A tryptophan on one of the target's helices was the landmark of this site, which also took in neighbouring helices and a charged loop. The target was an antitoxin VbhA domain-containing protein from Rhizobium sp. NFR07, possibly a single domain of it, and the binder was a nanobody. All structures and binding effects were computational predictions, not measurements.

Target sequence: MTQERRRAVFETILKKTEERGDKFEDDPGFRASVEEWITGTIEISDLWERYRALCRMRQSAKAVIRSKLK

Starting nanobody: QVQLVESGGGLVQAGGSLRLSCAASGRTSSIFMMGWFRQAQGKEREFVATIFVIDDLTYYTNSVKGRFTISRDDATNTVYLQMNSLKPEDTAIYYCAAMNFATGRSGSSSPPPMYWGQGTQVTVSS

Modelled complex:
């Protein structure tokens, strides 16, 4: 029921992402977090925060590279 | 490529109500999830509520359950947050957010991983 609905939502998102010519996030840790959300181990707020953390790490790495290039 | 504009904030007495709106424009077909975060002075931005675009499935942080309702109008690409029984601790800047879980395409500047509005102030007086 809830797990089935969560998986259907995820599969729809994947399909629509592919149809746009985009690539869905493929970080293994984040993909594992999506499965945890589907199974009810974490809530959607945890999934938002995990994606925010991943994006912050990517942005911080870019800032370090830019400061070394000055 | 997505712009989010919040409105509906203001000053209200405790026990009162406000309705926030977040209008999305641009390439909105890439949005799969929209939500609200808030940031009180001196605190980190925190999750409030989210809605999935494809089936209107909703989630709330515990402190707002039963008081806040998130909803969506597909025809206008607008998400609403109905805030009832407001308390002084609800005082914050409220930010609309949108995400499509896509990492973007190679060869471009780093696209933003999430889209954020500029925020709307909500102040609840005792």
């Amino acid at each position: 029921m809830t797990q089935e609905r969560r998986r259907a939502v995820f599969e729809t998102i994947l399909k629509k992402t592919e149809e746009r010519g985009d690539k869905f996030e493929d970080d293994p840790g984040f993909r594992a977090s999506v499965e945890e959300w589907i199974t009810g181990t974490i809530e959607i707020s945890d999934l938002w925060e995990r994606y925010r953390a991943l994006c912050r790490m990517r942005q911080s790495a870019k800032a370090v590279i830019r400061s070394k290039l000055k | 490529q997505v712009q989010l504009v919040e409105s509906g904030g203001g000053l209200v007495q405790a026990g009162g109500s406000l309705r926030l709106s977040c209008a999305a424009s641009g390439r909105t077909s890439s949005i799969f999830m929209m939500g609200w975060f808030r940031q009180a002075q001196g605190k980190e931005r925190e999750f409030v509520a989210t809605i999935f675009v494809i089936d209107d499935l909703t989630y709330y942080t515990n402190s707002v359950k039963g008081r806040f309702t998130i909803s969506r109008d597909d025809a206008t690409n607008t998400v609403y947050l109905q805030m009832n029984s407001l308390k002084p601790e609800d005082t914050a800047i409220y930010y609309c957010a949108a995400m499509n879980f896509a990492t973007g395409r190679s060869g471009s500047s780093s696209p933003p991983p999430m889209y954020w509005g500029q925020g709307t102030q909500v102040t609840v007086s005792s």

Residues were numbered sequentially along each chain, not by an antibody scheme. The tryptophan, target W48, lay against binder M33, F37, F47, A97, M99 and M114. Each variant mutated the incumbent, the best nanobody so far, and was compared with it.

## Variant 1: positions 33 and 101

M33E with F101L was predicted to weaken binding, and the starting design stayed. In CDR1, M33 had rested on target I44 and W48; in CDR3, F101 had met target F24, F30 and L47. Burying a glutamate among nonpolar residues may have been costly, but the complex could not be modelled reliably, so the new contacts were unknown.

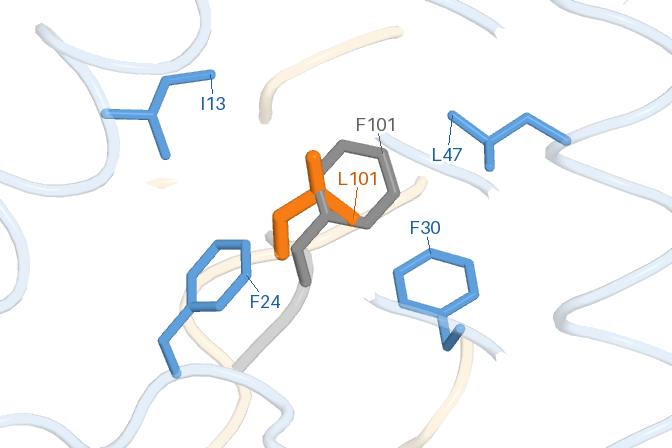
F101L near target I13, F24, F30 and L47, with the old side chain gray, the new one orange and target residues blue. Each close-up shows one of several predicted models, with close polar atoms joined by dashes; a bond that most other predictions lack is treated as absent in the text.

## Variant 2: positions 30 and 110

S30Q and S110Y were predicted to be neutral and were not kept. In CDR1, serine had leaned on target R20, whereas glutamine only grazed R20 and D22. Neither serine nor tyrosine at CDR3 position 110 held a lasting contact, so the added ring apparently had nothing to cover.

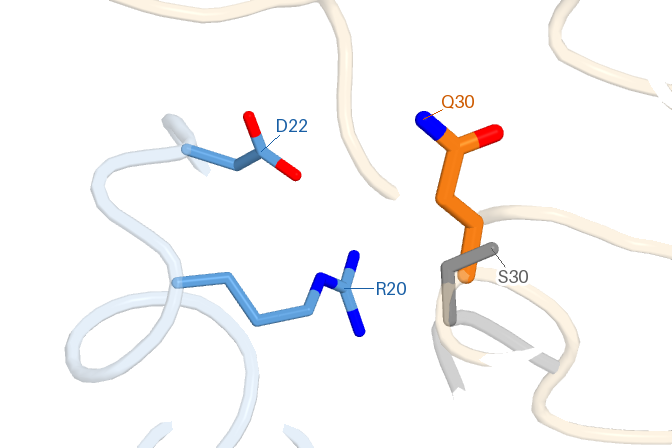
S30Q beside target R20 and D22.

## Variant 3: positions 30, 100 and 110

Adding S30D, N100D and S110D left predicted binding about the same, and the incumbent stood. D30 formed a salt bridge with target R20 but sat near the like charge of target D22. D110 paired with target K62, while CDR3 position 100 remained marginal. Exposed salt bridges often barely repay the water they displace, which may explain the lack of gain.

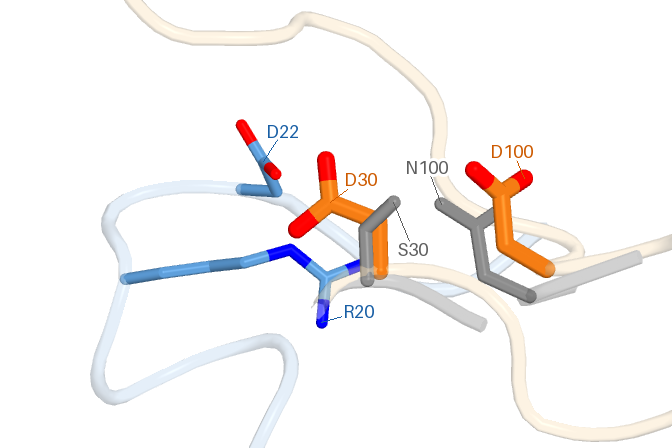
S30D and N100D near target R20 and D22.

## Variant 4: positions 52 and 104

F52L plus G104T made no appreciable difference to predicted binding and was set aside. In CDR2, phenylalanine had spanned target V9, W37 and I44, while leucine kept only I44. CDR3 position 104 merely brushed the target loop with either residue. A new salt bridge from binder R27 to target D22 may have offset the lost packing.

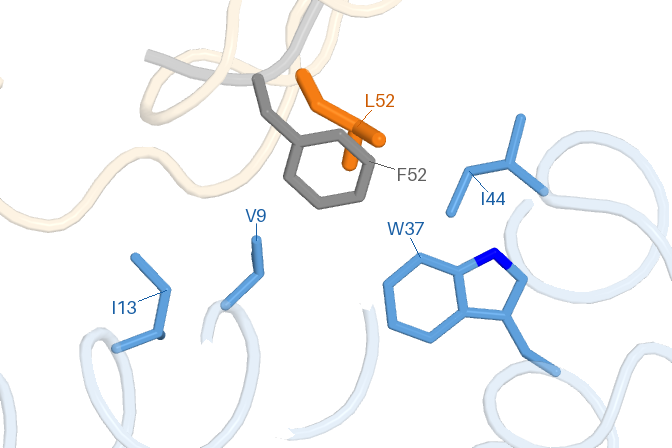
F52L among target V9, I13, W37 and I44.

## Variant 5: positions 103 and 113

T103R and P113G, both in CDR3, were predicted to strengthen binding, and this variant became the incumbent. Arginine kept threonine's backbone-to-backbone hydrogen bond with target K23 and lay along target K23, E25 and R58, despite sharing R58's charge. Glycine gave up most of proline's contact with target Y51 and C55. The longer side chain or a more flexible loop could have helped; their effects were not separated.

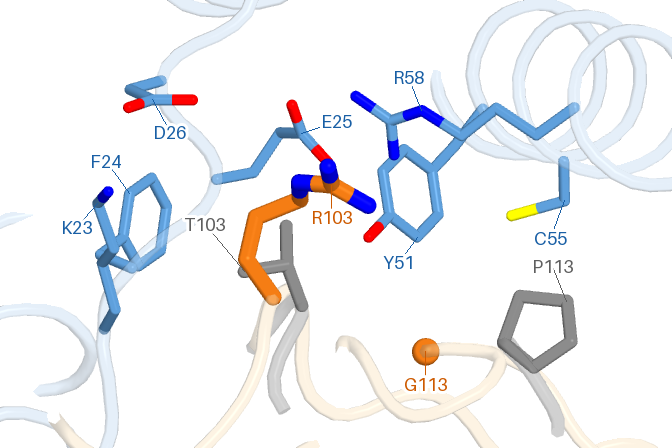
T103R and P113G with target K23, F24, E25, D26, Y51, C55 and R58.

## Variant 6: positions 32 and 54

The variant carrying F32N and I54V was a better predicted binder, and both mutations were carried forward. In CDR1, phenylalanine had touched target I13, K16 and T17, while asparagine touched only I13. In CDR2, valine preserved isoleucine's packing on target T12 and I13. Binder D55 gained contact with target V9, and binder Y59 regained a hydrogen bond to target R6, so smaller side chains perhaps let CDR2 settle better.

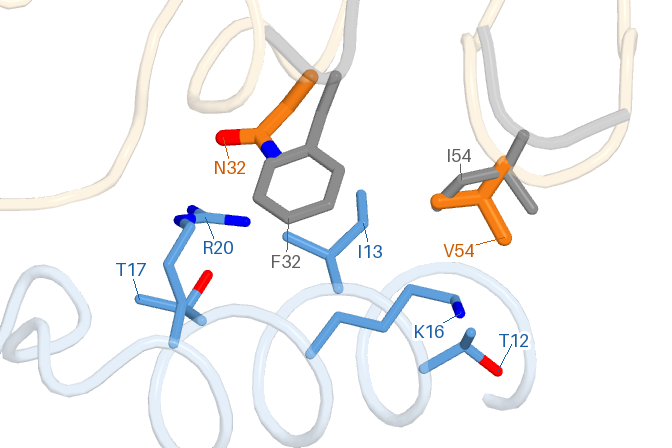
I54V and F32N near target T12, I13, K16, T17 and R20.

## Variant 7: positions 104 and 109

G104R with S109G was predicted to be neutral, leaving the incumbent in place. In this CDR3 stretch, glycine 104 had made a backbone hydrogen bond with target K23, but arginine found no stable partner. Position 109 stayed clear of the target. Binder R105 gained a salt bridge to target E18, suggesting that the loop simply traded contacts.

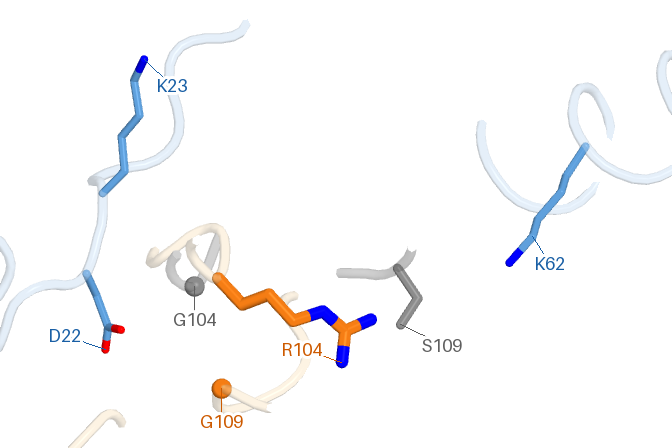
G104R and S109G with target D22, K23 and K62.

## Variant 8: positions 55, 99 and 101

Together, D55Y, M99Y and F101W were predicted to impair binding severely and were discarded. Tyrosine at CDR2 position 55 forfeited the salt bridge to target R5. In CDR3, Y99 still met target W48 and Y51, and W101 stayed against target I13, F24 and F30 while exchanging Y51 for L47. Binder F47 and Y59 lost contacts too. The missing charge, crowding by larger rings, or both could have been responsible.

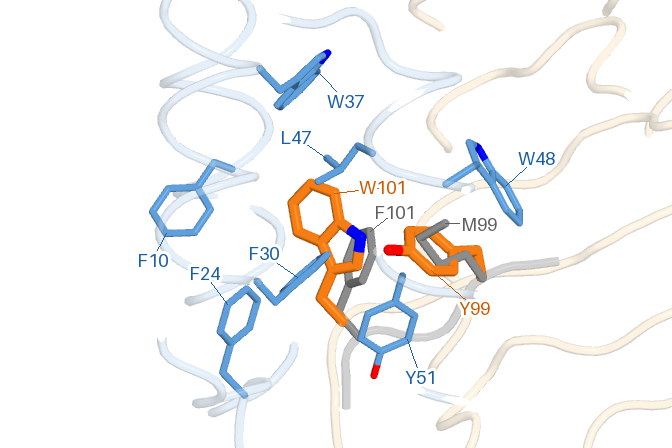
F101W and M99Y among target F10, F24, F30, W37, L47, W48 and Y51.

## Variant 9: positions 33 and 101

M33E and F101L, tried again on the current incumbent, gave a poorer predicted binder that was not kept. This time there was a pose to read. E33 occupied methionine's place against target I44 and W48 and hydrogen-bonded to W48, probably poor compensation for burying a charge. L101 retained target F24, F30 and Y51 and the backbone bond to E25, but lost I13. Neither mutation could be blamed alone.

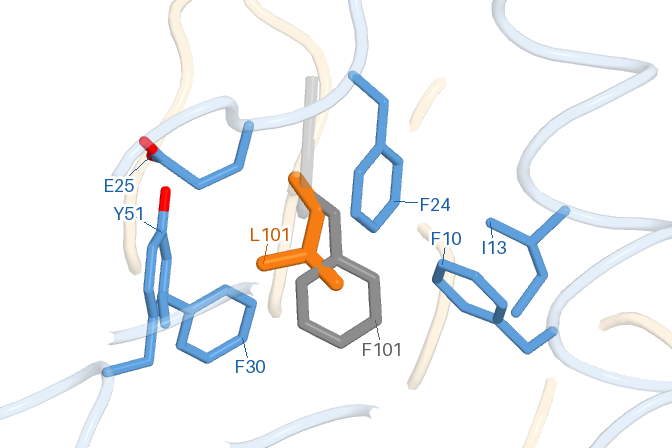
F101L with target F10, I13, F24, E25, F30 and Y51.

## Variant 10: positions 33 and 34

The CDR1 pair M33L and M34V was predicted to improve binding and entered the incumbent. Leucine covered target I44 and W48 as methionine had, and position 34 only skimmed W48 before and after. The contacts therefore did not explain the gain, though leucine offers a similar nonpolar surface with less flexibility to lose on binding.

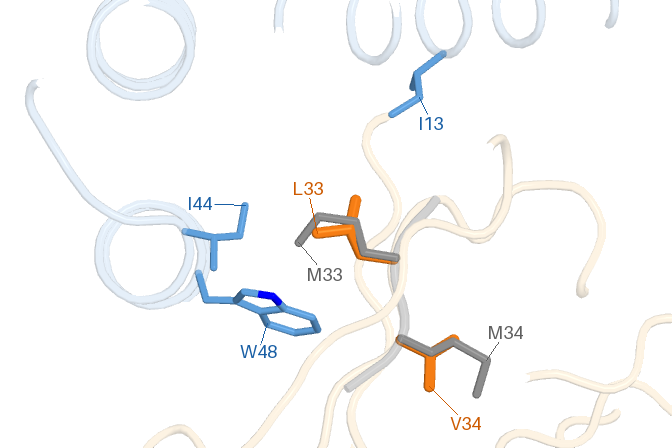
M33L and M34V near target I13, I44 and W48.

## Variant 11: positions 35 and 103

Predicted binding weakened sharply with G35K and R103K, and both were dropped. In CDR1, glycine had scarcely reached target W48; lysine pressed against it and hydrogen-bonded to target S45. Binder F47 lost its hold on target I44, S45 and W48, suggesting that the lysine had wedged into occupied space. K103 kept the backbone bond to target K23, but its salt bridge went to D26 instead of E25.

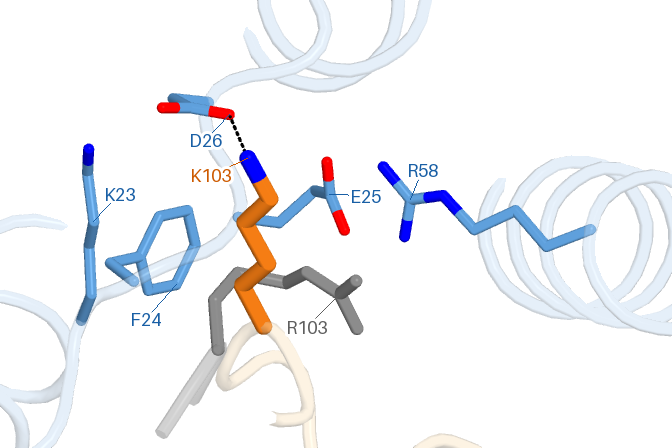
R103K with target K23, F24, E25, D26 and R58.

## Variant 12: positions 99 and 103

M99W with R103L was predicted to be deleterious, so the incumbent remained. Tryptophan added target F30 and L47 to methionine's contacts with W48 and Y51, but binder T50 lost its hydrogen bond to W48. Leucine moved onto target T17 and F24, abandoning the backbone bond to K23 and the salt bridge to E25. The extra nonpolar contact apparently could not make up for these polar anchors.

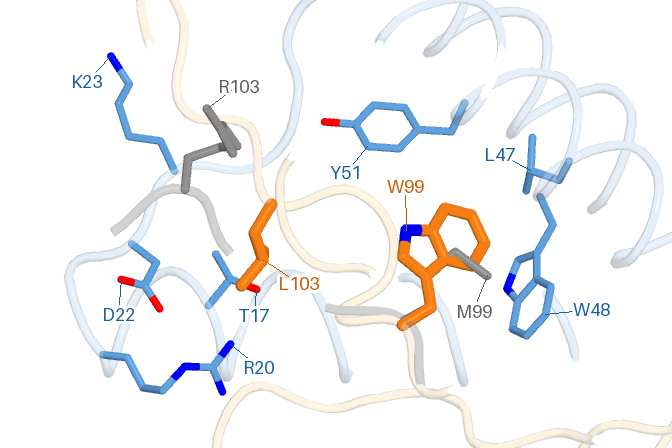
R103L and M99W near target T17, R20, D22, K23, L47, W48 and Y51, with the old binder laid onto the new pose.

## Variant 13: positions 29, 57 and 103

Combining S29G, L57P and R103K produced a far poorer predicted binder, which was rejected. In CDR1, glycine preserved the backbone hydrogen bond to target R20. In CDR2, leucine had grazed target R5 and V9, whereas proline touched target M1. Nearby binder D55 lost its salt bridge to R5, perhaps because proline reshaped the loop. K103 again paired with target D26, close to the positive K23 and R58, and may have shared the blame.

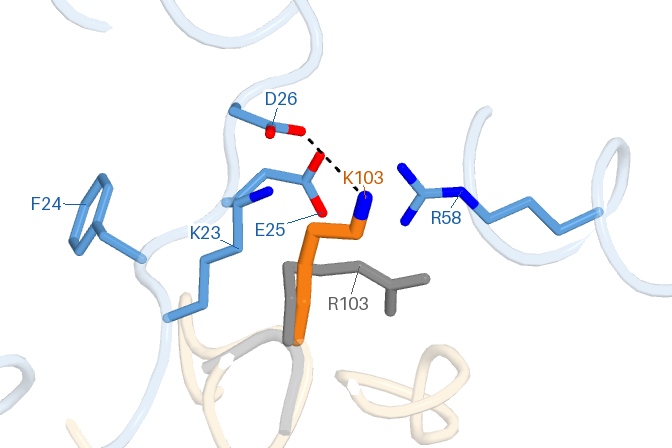
R103K beside target K23, F24, E25, D26 and R58.

## Variant 14: positions 34 and 114

The reversion V34M, together with M114V, was predicted to impair binding and was not adopted. Position 34 remained at the fringe of target W48. In CDR3, methionine 114 had reached target W48, Y51 and R52, but valine reached only R52. It was probably too short for the aromatic pair, although the reversion could also have mattered.

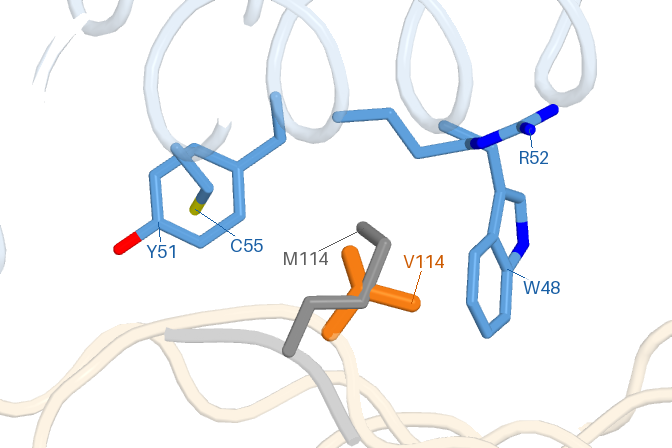
M114V with target W48, Y51, R52 and C55.

## Variant 15: positions 101, 112 and 114

F101L, P112G and M114I, all in CDR3, were predicted to be beneficial and formed the new incumbent. Leucine exchanged target I13 for F10 while keeping F24, F30, Y51 and the backbone bond to E25. Binder F52 also reached F10. Isoleucine retained methionine's contacts with target W48, Y51 and R52, and G112 brushed Y51 where proline had made no lasting contact. This success with F101L pointed toward M33E as the liability in variants 1 and 9.

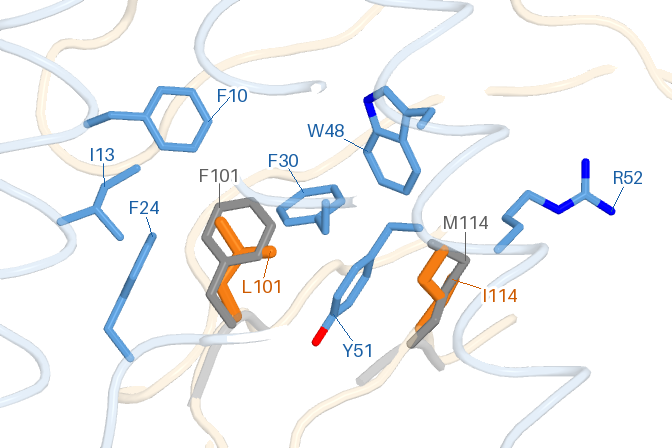
F101L and M114I among target F10, I13, F24, F30, W48, Y51 and R52.

## Variant 16: positions 101 and 110

Reverting with L101F and adding S110T was predicted to weaken binding, and the incumbent held. Phenylalanine returned to target I13 and left F10. Binder F52 also lost F10, and binder V54 lost I13. Since position 110 stayed off the target, the likelier cause was a poorer fit of the ring at 101.

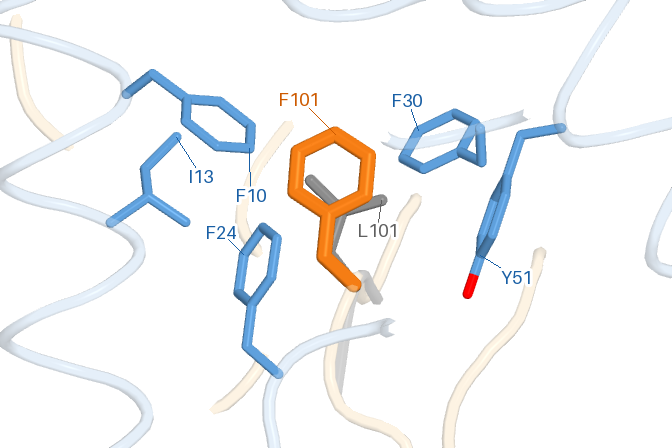
L101F with target F10, I13, F24, F30 and Y51.

## The resulting design

Variant 15 was the best overall, a far better predicted binder than the start, with a confidently modelled interface. It carried F32N, M33L, M34V, I54V, F101L, T103R, P112G, P113G and M114I.

Final nanobody: QVQLVESGGGLVQAGGSLRLSCAASGRTSSINLVGWFRQAQGKEREFVATIFVVDDLTYYTNSVKGRFTISRDDATNTVYLQMNSLKPEDTAIYYCAAMNLARGRSGSSSPGGIYWGQGTQVTVSS

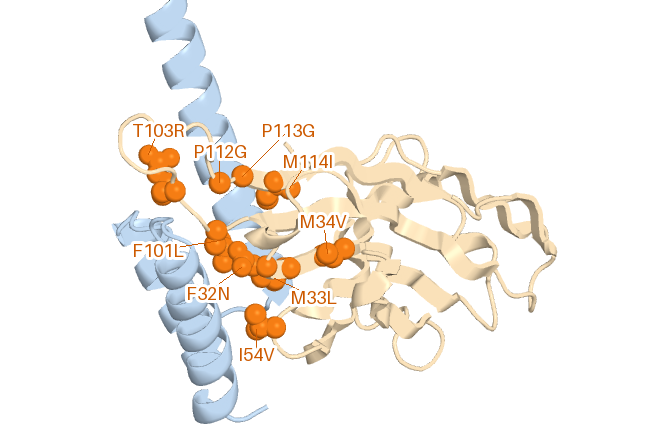
The final complex, with the target pale blue, the binder pale orange and side chains that differ from the start as orange spheres.

## What the target wanted

The predictions favored a close, uncharged enclosure around target W48, built from binder L33, F37, A97, M99 and I114, with a hydrogen bond from T50. Binder F47, F52 and Y59 covered neighbouring target I44. Medium-sized nonpolar side chains suited this region, and leucine at 101 appeared to fit best among target F10, F24, F30 and Y51. Smaller residues at binder 32 and 54, and glycines at 112 and 113, featured in improved variants.

At the rim, the models favored keeping binder D55 paired with target R5, arginine at 103, and the backbone bonds from binder 101 and 103 to target E25 and K23. Variants that changed binder 30, 104, 109 or 110 brought no predicted gain.

The predictions argued against charge at binder 33 or 35, large rings at 99, tryptophan at 101, valine at 114, tyrosine at 55, proline at 57, and lysine or leucine at 103. Every mutation was tested alongside others, so each of these preferences remained an inference.